The target is a helicase associated domain protein from Streptomyces, possibly a single domain of it: MQLLELFLHRHGRAPTARETLRVDGDTVQIGAWLAKARTKHRADGLPDEHASLVAALFDGDWTNDTAQPVALV

The starting binder is an antibody Fv: VH: QVQLQQPGAELVKPGASVKLSCKASGYTFTKYIMNWVKQRPGQGLEWIGNIFVFSGSTNYNEKFKRKATLTVDTSSSTAYMQLSSLTSDDSAVYYCVRSEVPDAALRYWGQGTLVTVSA VL: DIVMTQAAPSVSVTPGESVSISCRSSKSVVEGGDLTLLYWFLQRPGQSPQLLIYRASDRASGVPDRFSGSGSGTAFTLRISRVEAEDVGVYYCLQGVELSQTFGAGTKLELK

Structure prediction before any mutation:
Amino acid sequence: MQLLELFLHRHGRAPTARETLRVDGDTVQIGAWLAKARTKHRADGLPDEHASLVAALFDGDWTNDTAQPVALV
Amino acid sequence: QVQLQQPGAELVKPGASVKLSCKASGYTFTKYIMNWVKQRPGQGLEWIGNIFVFSGSTNYNEKFKRKATLTVDTSSSTAYMQLSSLTSDDSAVYYCVRSEVPDAALRYWGQGTLVTVSA
Amino acid sequence: DIVMTQAAPSVSVTPGESVSISCRSSKSVVEGGDLTLLYWFLQRPGQSPQLLIYRASDRASGVPDRFSGSGSGTAFTLRISRVEAEDVGVYYCLQGVELSQTFGAGTKLELK
């Protein structure tokens, strides 16, 4: 959750499935995480609280691979 | 117009705490990171920490983890930094600074609050 | 934490001439191979700091093209051409690649 926020603030867009995030010298598979979260939510396997936190960062259906973050201006 | 309003000065006693405010206007408060920066008189800039306003998540410079606490009040679009156990080393100007998106650049600076710790 | 080193605490320059200010990081400040989270600021006397450069080389809005940034990985340079009196102040670099961000100690620009 916080790491997805960090990516959005650095890049202004959602990560693609292959994209990563550098955190204090480590490489985090943030794109793969988001892709898994989308798949899990489409299968009704993501807790509502987690789904709501992720959804709040996007304009429109966050499970769509082309979803964009909410307007930043 | 993005604006960050800070009180000009705070006079406090050693050992006390102070809660500095930063009132944001001209943008959607919850969509951005708020940062805090310290500058002692005649000295350089030190990054204290930031808060992701949407989630409330914080990151701190290790030097300030036991000194500063960052919070927000989204209903009033105000960021806060509480400084505890004040000493003369805490006498400084404290800036709030909003990051840009993308790139996270420290673009919008408040005018700073001068904290003076005096017996 | 990444240590940011500005080796020169001050530089002196004759008005109209050029000057370079260096900044080195103890680790790479690049994310994803293409995003360099390195920034430059100017603090003029009595003022809040002003963002000059982001992504190591991109000028912030309203910054004259006599300011240019360059460098890669761990070594960065801010170049100021045709220095003017308004350029006097302290220049800071900042890394934003770690969760805990760090400034360099600053380089004061003075006129001869």

Its heavy chain (HC) and light chain (LC) are numbered sequentially, and residues without a chain label belong to the target. All structures and binding effects here come from computation, not measurement.

The site centers on the target's helical H9, R10 and H11. HC loops also reach Q2, E5, A56, L57 and the tail around A71, while LC loops follow the stretch from L21 to D24. Each variant is compared with the baseline, the best design so far.

How is predicted binding affected by HC Y32H, LC E31D and LC V97I?

Result: It isn't, really, so the baseline stays. The shorter LC D31 keeps the salt bridge to R10 but drops the hydrogen bond to H11. HC H32 rests against V73 instead of bonding to its backbone, and LC I97 reproduces valine's contacts.

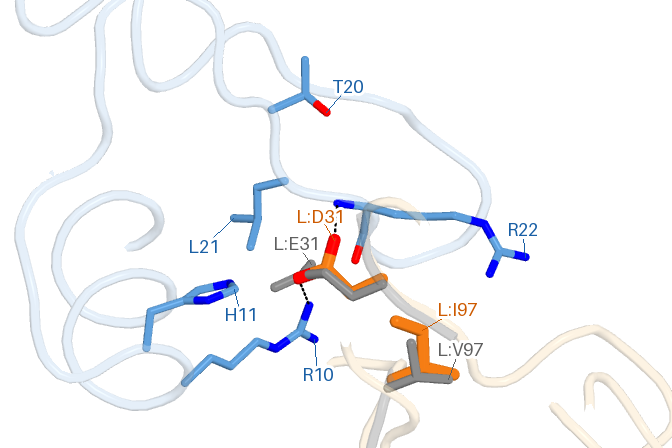
LC E31D and V97I near target R10 and R22, with old side chains gray, new ones orange and target residues blue. Throughout, dashed lines are the polar contacts of just the one model drawn; the text counts only contacts that most of the models share.

Any predicted binding penalty from HC S57L and LC E31Y?

Result: Yes, a large one, and the complex cannot be modelled reliably. Tyrosine gives up the charge that pairs LC E31 with R10, while leucine adds bulk where HC S57 meets Q2. Either could be responsible.

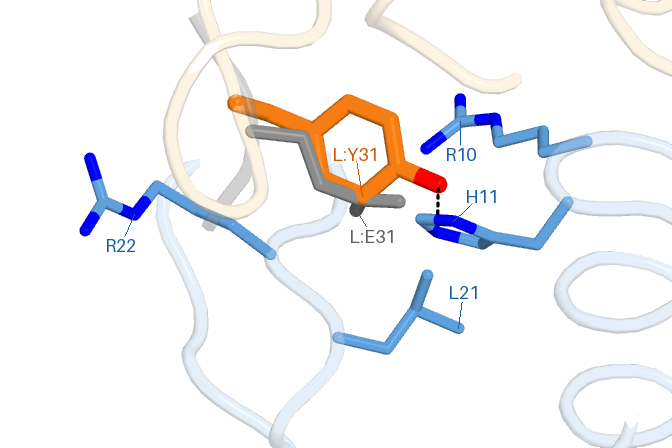
LC E31Y near target R10, H11, L21 and R22.

Is predicted binding enhanced by HC F54N, LC E31Q and LC E98I?

Result: No, diminished. LC Q31 still hydrogen-bonds to R10 but cannot form a salt bridge. HC N54 trades hydrophobic contact with M1, A56 and L57 for a bond to the A56 backbone. These losses seem to outweigh any relief from removing LC E98's negative charge beside D24.

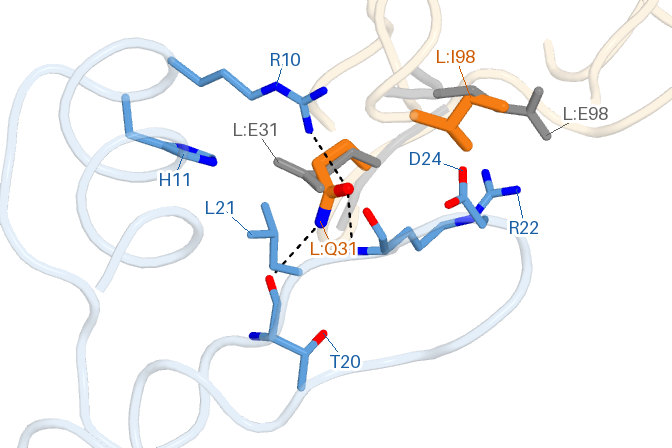
LC E31Q and E98I near target R10, R22 and D24.

Is the variant with HC K31W, P102H and A104N expected to keep, gain or lose binding?

Result: Likely to lose a great deal, with no dependable placement on the target. In the baseline, HC K31 lies against V70 and A71, HC P102 meets H11, and HC A104 grazes H9. Larger side chains may crowd these spots, and losing proline may loosen the loop.

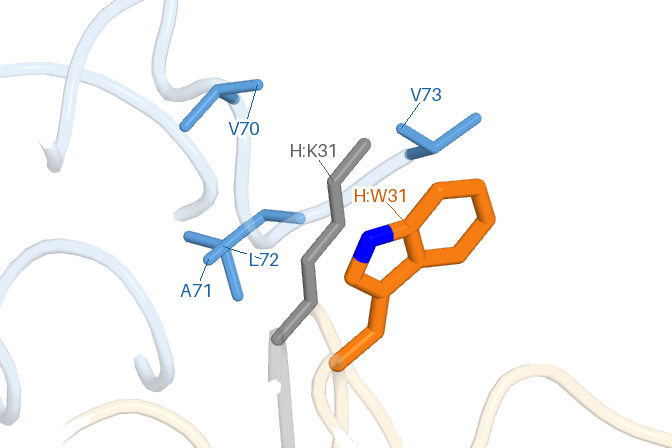
HC K31W beside target V70 to V73.

How do HC F54L, HC D103G and LC V97I affect predicted binding?

Result: Positively, and this becomes the baseline. HC L54 leaves M1 but stays against A56 and L57, and LC I97 preserves valine's contacts. HC G103 keeps the backbone bonds to H9 and R10, and neighboring HC A104 gains one to H9. Glycine's flexibility may let the loop settle closer, though no replacement can claim sole credit.

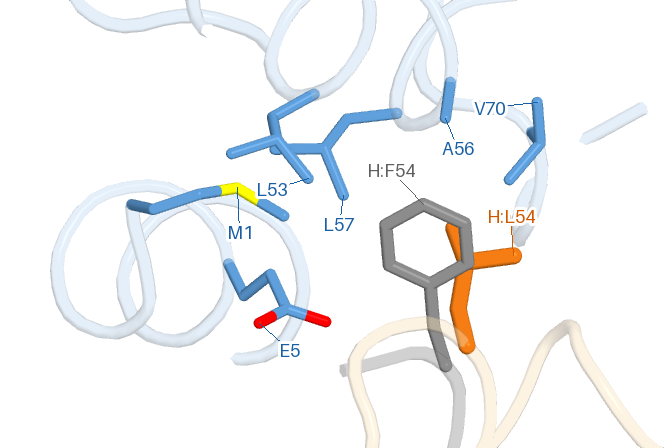
HC F54L near target M1, A56 and L57.

Do HC F52L, HC N59H and LC E31T carry a predicted binding penalty?

Result: Yes, a heavy one, and the binding arrangement becomes uncertain. The replacements remove the HC F52 ring from Q2, E5 and L6, alter Q2's hydrogen-bond partner at HC 59, and again take away the acid facing R10.

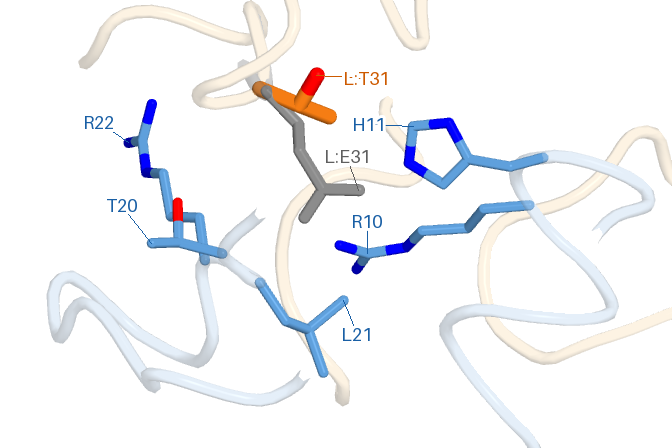
LC E31T near target R10 and R22, with the variant laid onto the earlier design's pose.

Is binding predicted to be enhanced by HC L54V, LC L35I and LC I97L?

Result: No, diminished, although all are conservative replacements. The shorter HC V54 reaches L57 but misses A56, while LC I35 still meets R10 and H11. LC L97 no longer rests on R22, which also loses hydrogen bonds with LC S28 and E31. Shape appears to matter even among similar hydrophobic residues.

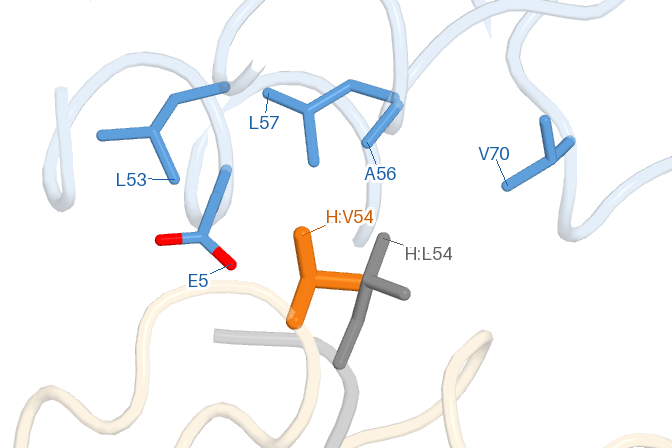
HC L54V near target A56 and L57.

Should the variant with HC L54S, HC G103T and LC S28Y keep, gain or lose predicted binding?

Result: Likely to lose binding. HC S54 bonds to E5 but abandons A56 and L57. With threonine at HC 103, neither that position nor HC A104 bonds to the H9 backbone, suggesting a displaced loop. LC Y28 loses serine's backbone bond to R22 and finds no lasting partner.

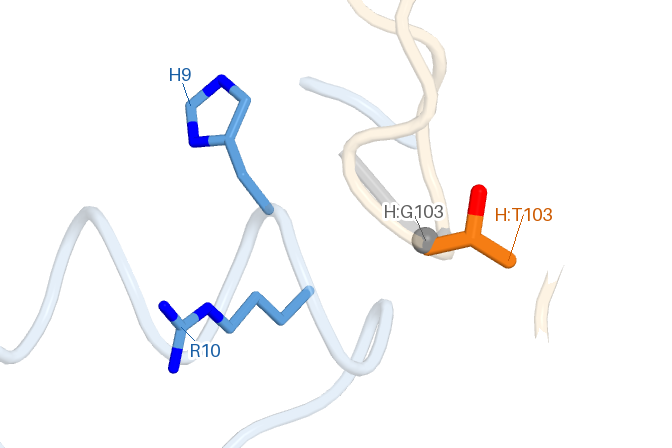
HC G103T beside target H9 and R10.

How is predicted binding affected by HC P102T, HC G103E and LC L37R?

Result: Very negatively, and no convincing complex emerges. LC R37 would put a positive charge where leucine touches the positive R10. The HC replacements remove proline's rigidity and glycine's freedom, which could reshape the loop running along H9 to H11.

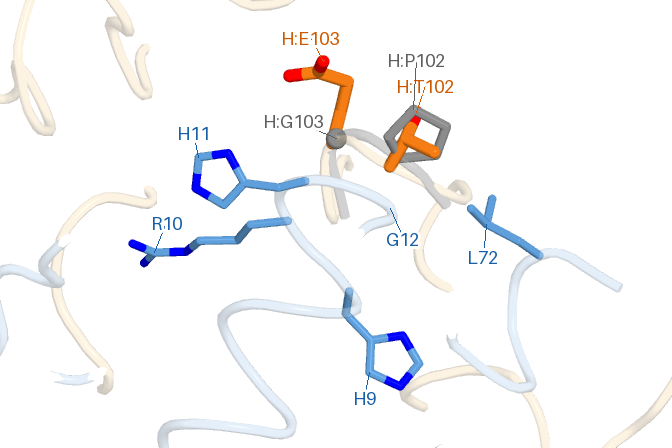
HC P102T and G103E near target H9, R10 and H11.

Any predicted binding penalty from HC Y32H and LC E31D?

Result: None; it's a bonus, and both enter the baseline. LC D31 keeps the R10 salt bridge and H11 hydrogen bond, though it lets go of L21 and R22. HC H32 leans on A71 instead of bonding to its backbone. These contacts do not explain the gain. The pair made little predicted difference alongside LC V97I earlier, so its value may depend on HC L54 or G103.

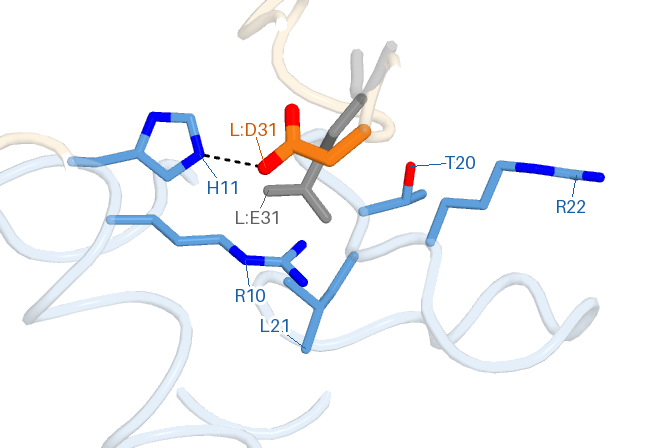
LC E31D near target R10, H11 and R22.

Is predicted binding enhanced by HC F52S, HC N59P and LC E98D?

Result: Yes, enhanced, and all three are carried forward. HC S52 exchanges aromatic packing for a hydrogen bond to E5, while HC I33 gains contact with E5 and HC S55 with M1, perhaps because the ring is gone. LC D98 adds a bond to the D24 backbone despite their like charges. HC P59 gives up the bond to Q2.

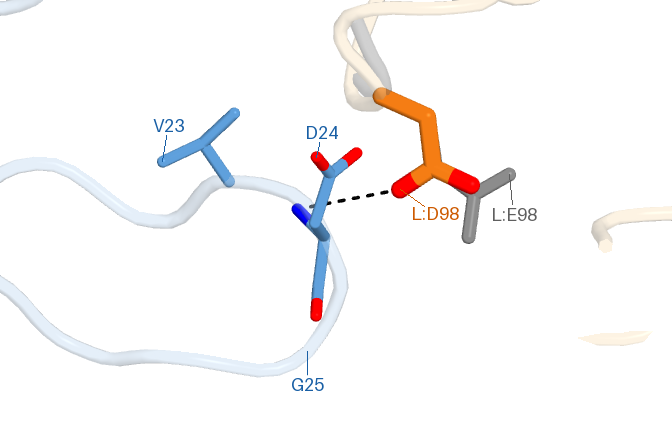
LC E98D beside target V23, D24 and G25.

Is the variant with HC H32I, HC G103E and LC L35E likely to keep, gain or lose binding?

Result: It is expected to lose much of it. HC I32 leaves A71, and HC E103, like threonine before it, misses the H9 backbone bond. LC E35 loses leucine's contact with R10 and forms no salt bridge, so a nearby acid does not guarantee a pairing.

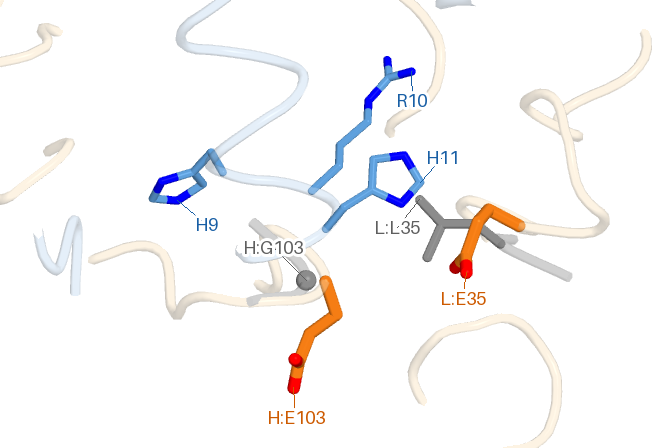
HC G103E and LC L35E near target H9, R10 and H11.

How do HC S52F and S55H affect predicted binding?

Result: Negatively. The restored phenylalanine covers Q2, E5 and L6 but cannot supply serine's hydrogen bond, and HC I33 loses touch with E5. HC H55 still bonds to E5 but shifts from M1 to Q2. Small polar side chains seem to fit this helix face better.

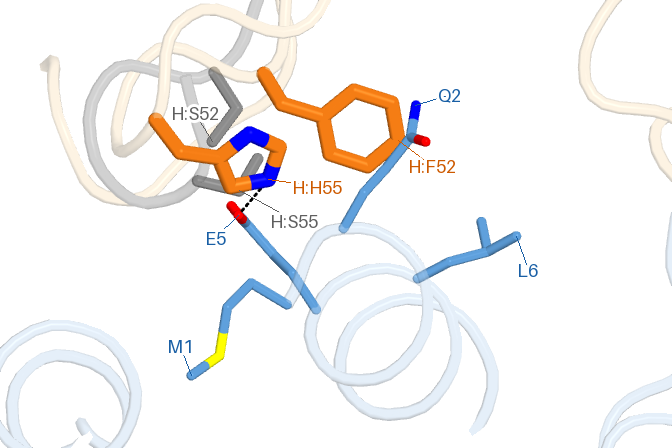
HC S55H and S52F near target M1, Q2, E5 and L6.

Is there a predicted binding penalty from HC L54Y, S55D and V101P?

Result: Yes, a severe one. HC D55 replaces a hydrogen bond to E5 with a probably repulsive charge. HC Y54 reaches M1, L53 and A56 but leaves L57, and HC P101 keeps H9 and L72 while losing A71.

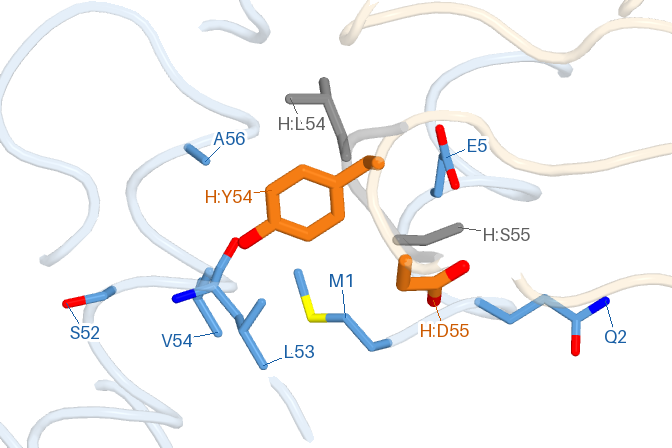
HC L54Y and S55D near target M1, E5, L53 and A56.

Do HC K31L and LC D31G enhance predicted binding?

Result: No, it is greatly diminished, and the modelled placement is unreliable. Glycine leaves nothing at LC 31 to pair with R10, a plausible cause, though replacing the lysine against V70 may also contribute.

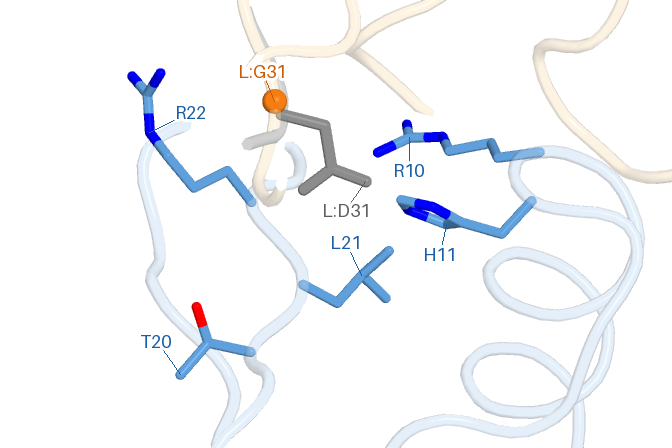
LC D31G near target R10 and R22, with the variant laid onto the earlier design's pose.

Is the variant with HC S57H and LC D31W expected to keep, gain or lose binding?

Result: Likely to lose binding by a wide margin. LC W31 spreads over L6, F7, R10 and L21 but forfeits the salt bridge and the bond to the R22 backbone. HC H57 touches Q2 without serine's hydrogen bond. Extra hydrophobic contact apparently cannot repay these polar losses.

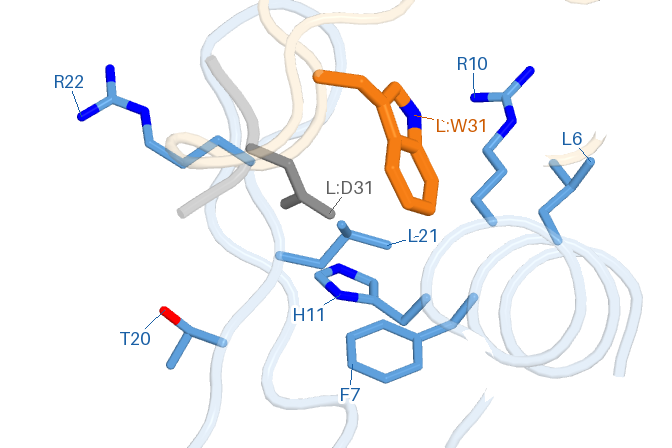
LC D31W near target L6, F7, R10 and L21.

How is predicted binding affected by HC S55E, E100Y and A104M?

Result: Very negatively. HC E55 sets another acid against E5 and loses serine's hydrogen bond. The longer HC M104 reaches L6 but gives up the backbone bond to H9. HC Y100, like the glutamate it replaces, only brushes H9.

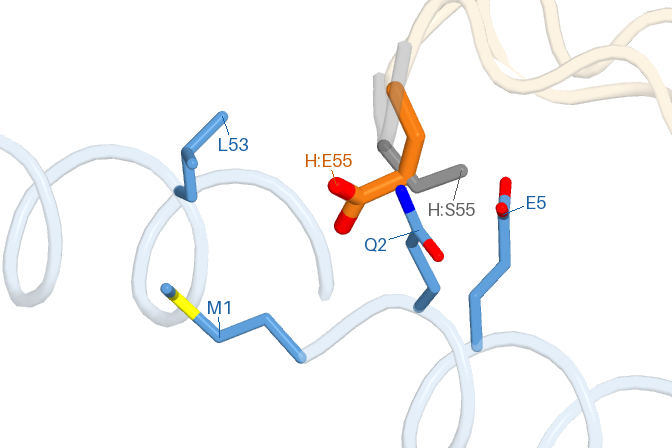
HC S55E near target M1, Q2 and E5.

Any predicted binding penalty from LC D98G and L99F?

Result: Yes, a large one. LC G98 removes the like charge beside D24, but also the hydrogen bond and close contact. LC F99 keeps its backbone bond to D24 yet loses leucine's fit against Q2, V23 and D24, suggesting that the ring suits this spot poorly.

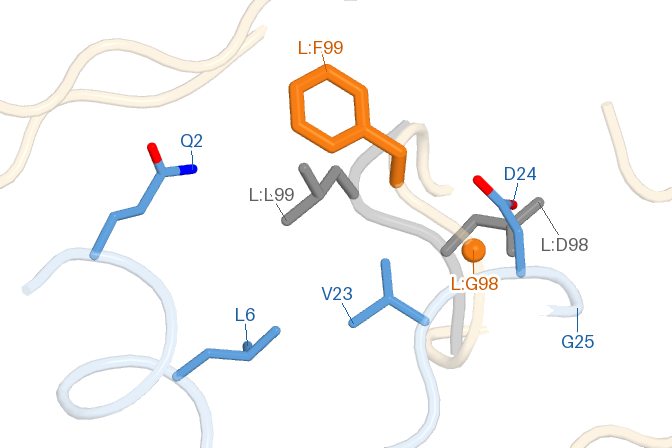
LC L99F and D98G near target Q2, V23 and D24.

The best design overall carries HC Y32H, F52S, F54L, N59P and D103G with LC E31D, V97I and E98D. Its modelled interface is confident, and it is predicted to bind far better than the start.

Its sequence is: VH: QVQLQQPGAELVKPGASVKLSCKASGYTFTKHIMNWVKQRPGQGLEWIGNISVLSGSTPYNEKFKRKATLTVDTSSSTAYMQLSSLTSDDSAVYYCVRSEVPGAALRYWGQGTLVTVSA VL: DIVMTQAAPSVSVTPGESVSISCRSSKSVVDGGDLTLLYWFLQRPGQSPQLLIYRASDRASGVPDRFSGSGSGTAFTLRISRVEAEDVGVYYCLQGIDLSQTFGAGTKLELK

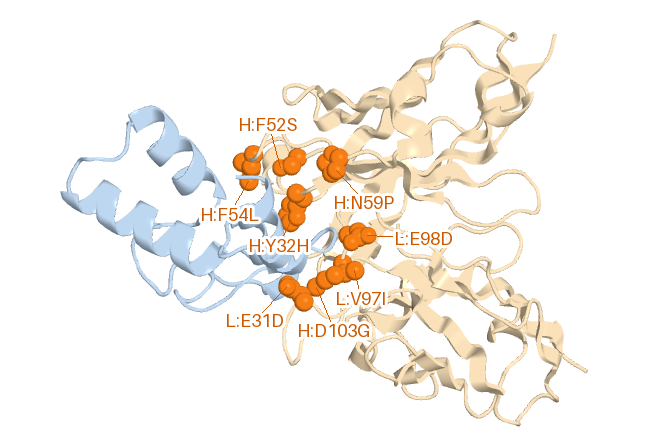
The whole final complex, with the target pale blue, the binder pale orange and side chains that differ from the start as orange spheres.

What does this target want from a binder? Because the replacements come in groups, the preferences at each position are inferences. The predictions favor an acid at LC 31, aspartate in the best design, paired with R10, which also meets LC L35 and L37 and the backbone of LC G96 and I97. They favor glycine and alanine at HC 103 and 104 for backbone bonding around H9, with HC I33 and V101 packed alongside.

On the first helix, they favor small hydrogen-bonding serines at HC 52 and 55 for E5 and at HC 57 for Q2. Leucine at HC 54 suits L57, and HC K31 and H32 cover V70 and A71. LC I97, D98 and L99 fit the stretch from R22 to D24.

The predictions discourage uncharged residues at LC 31, acids at HC 55, polar or shorter side chains at HC 54, and added bulk at HC 103, HC 104 or LC 99.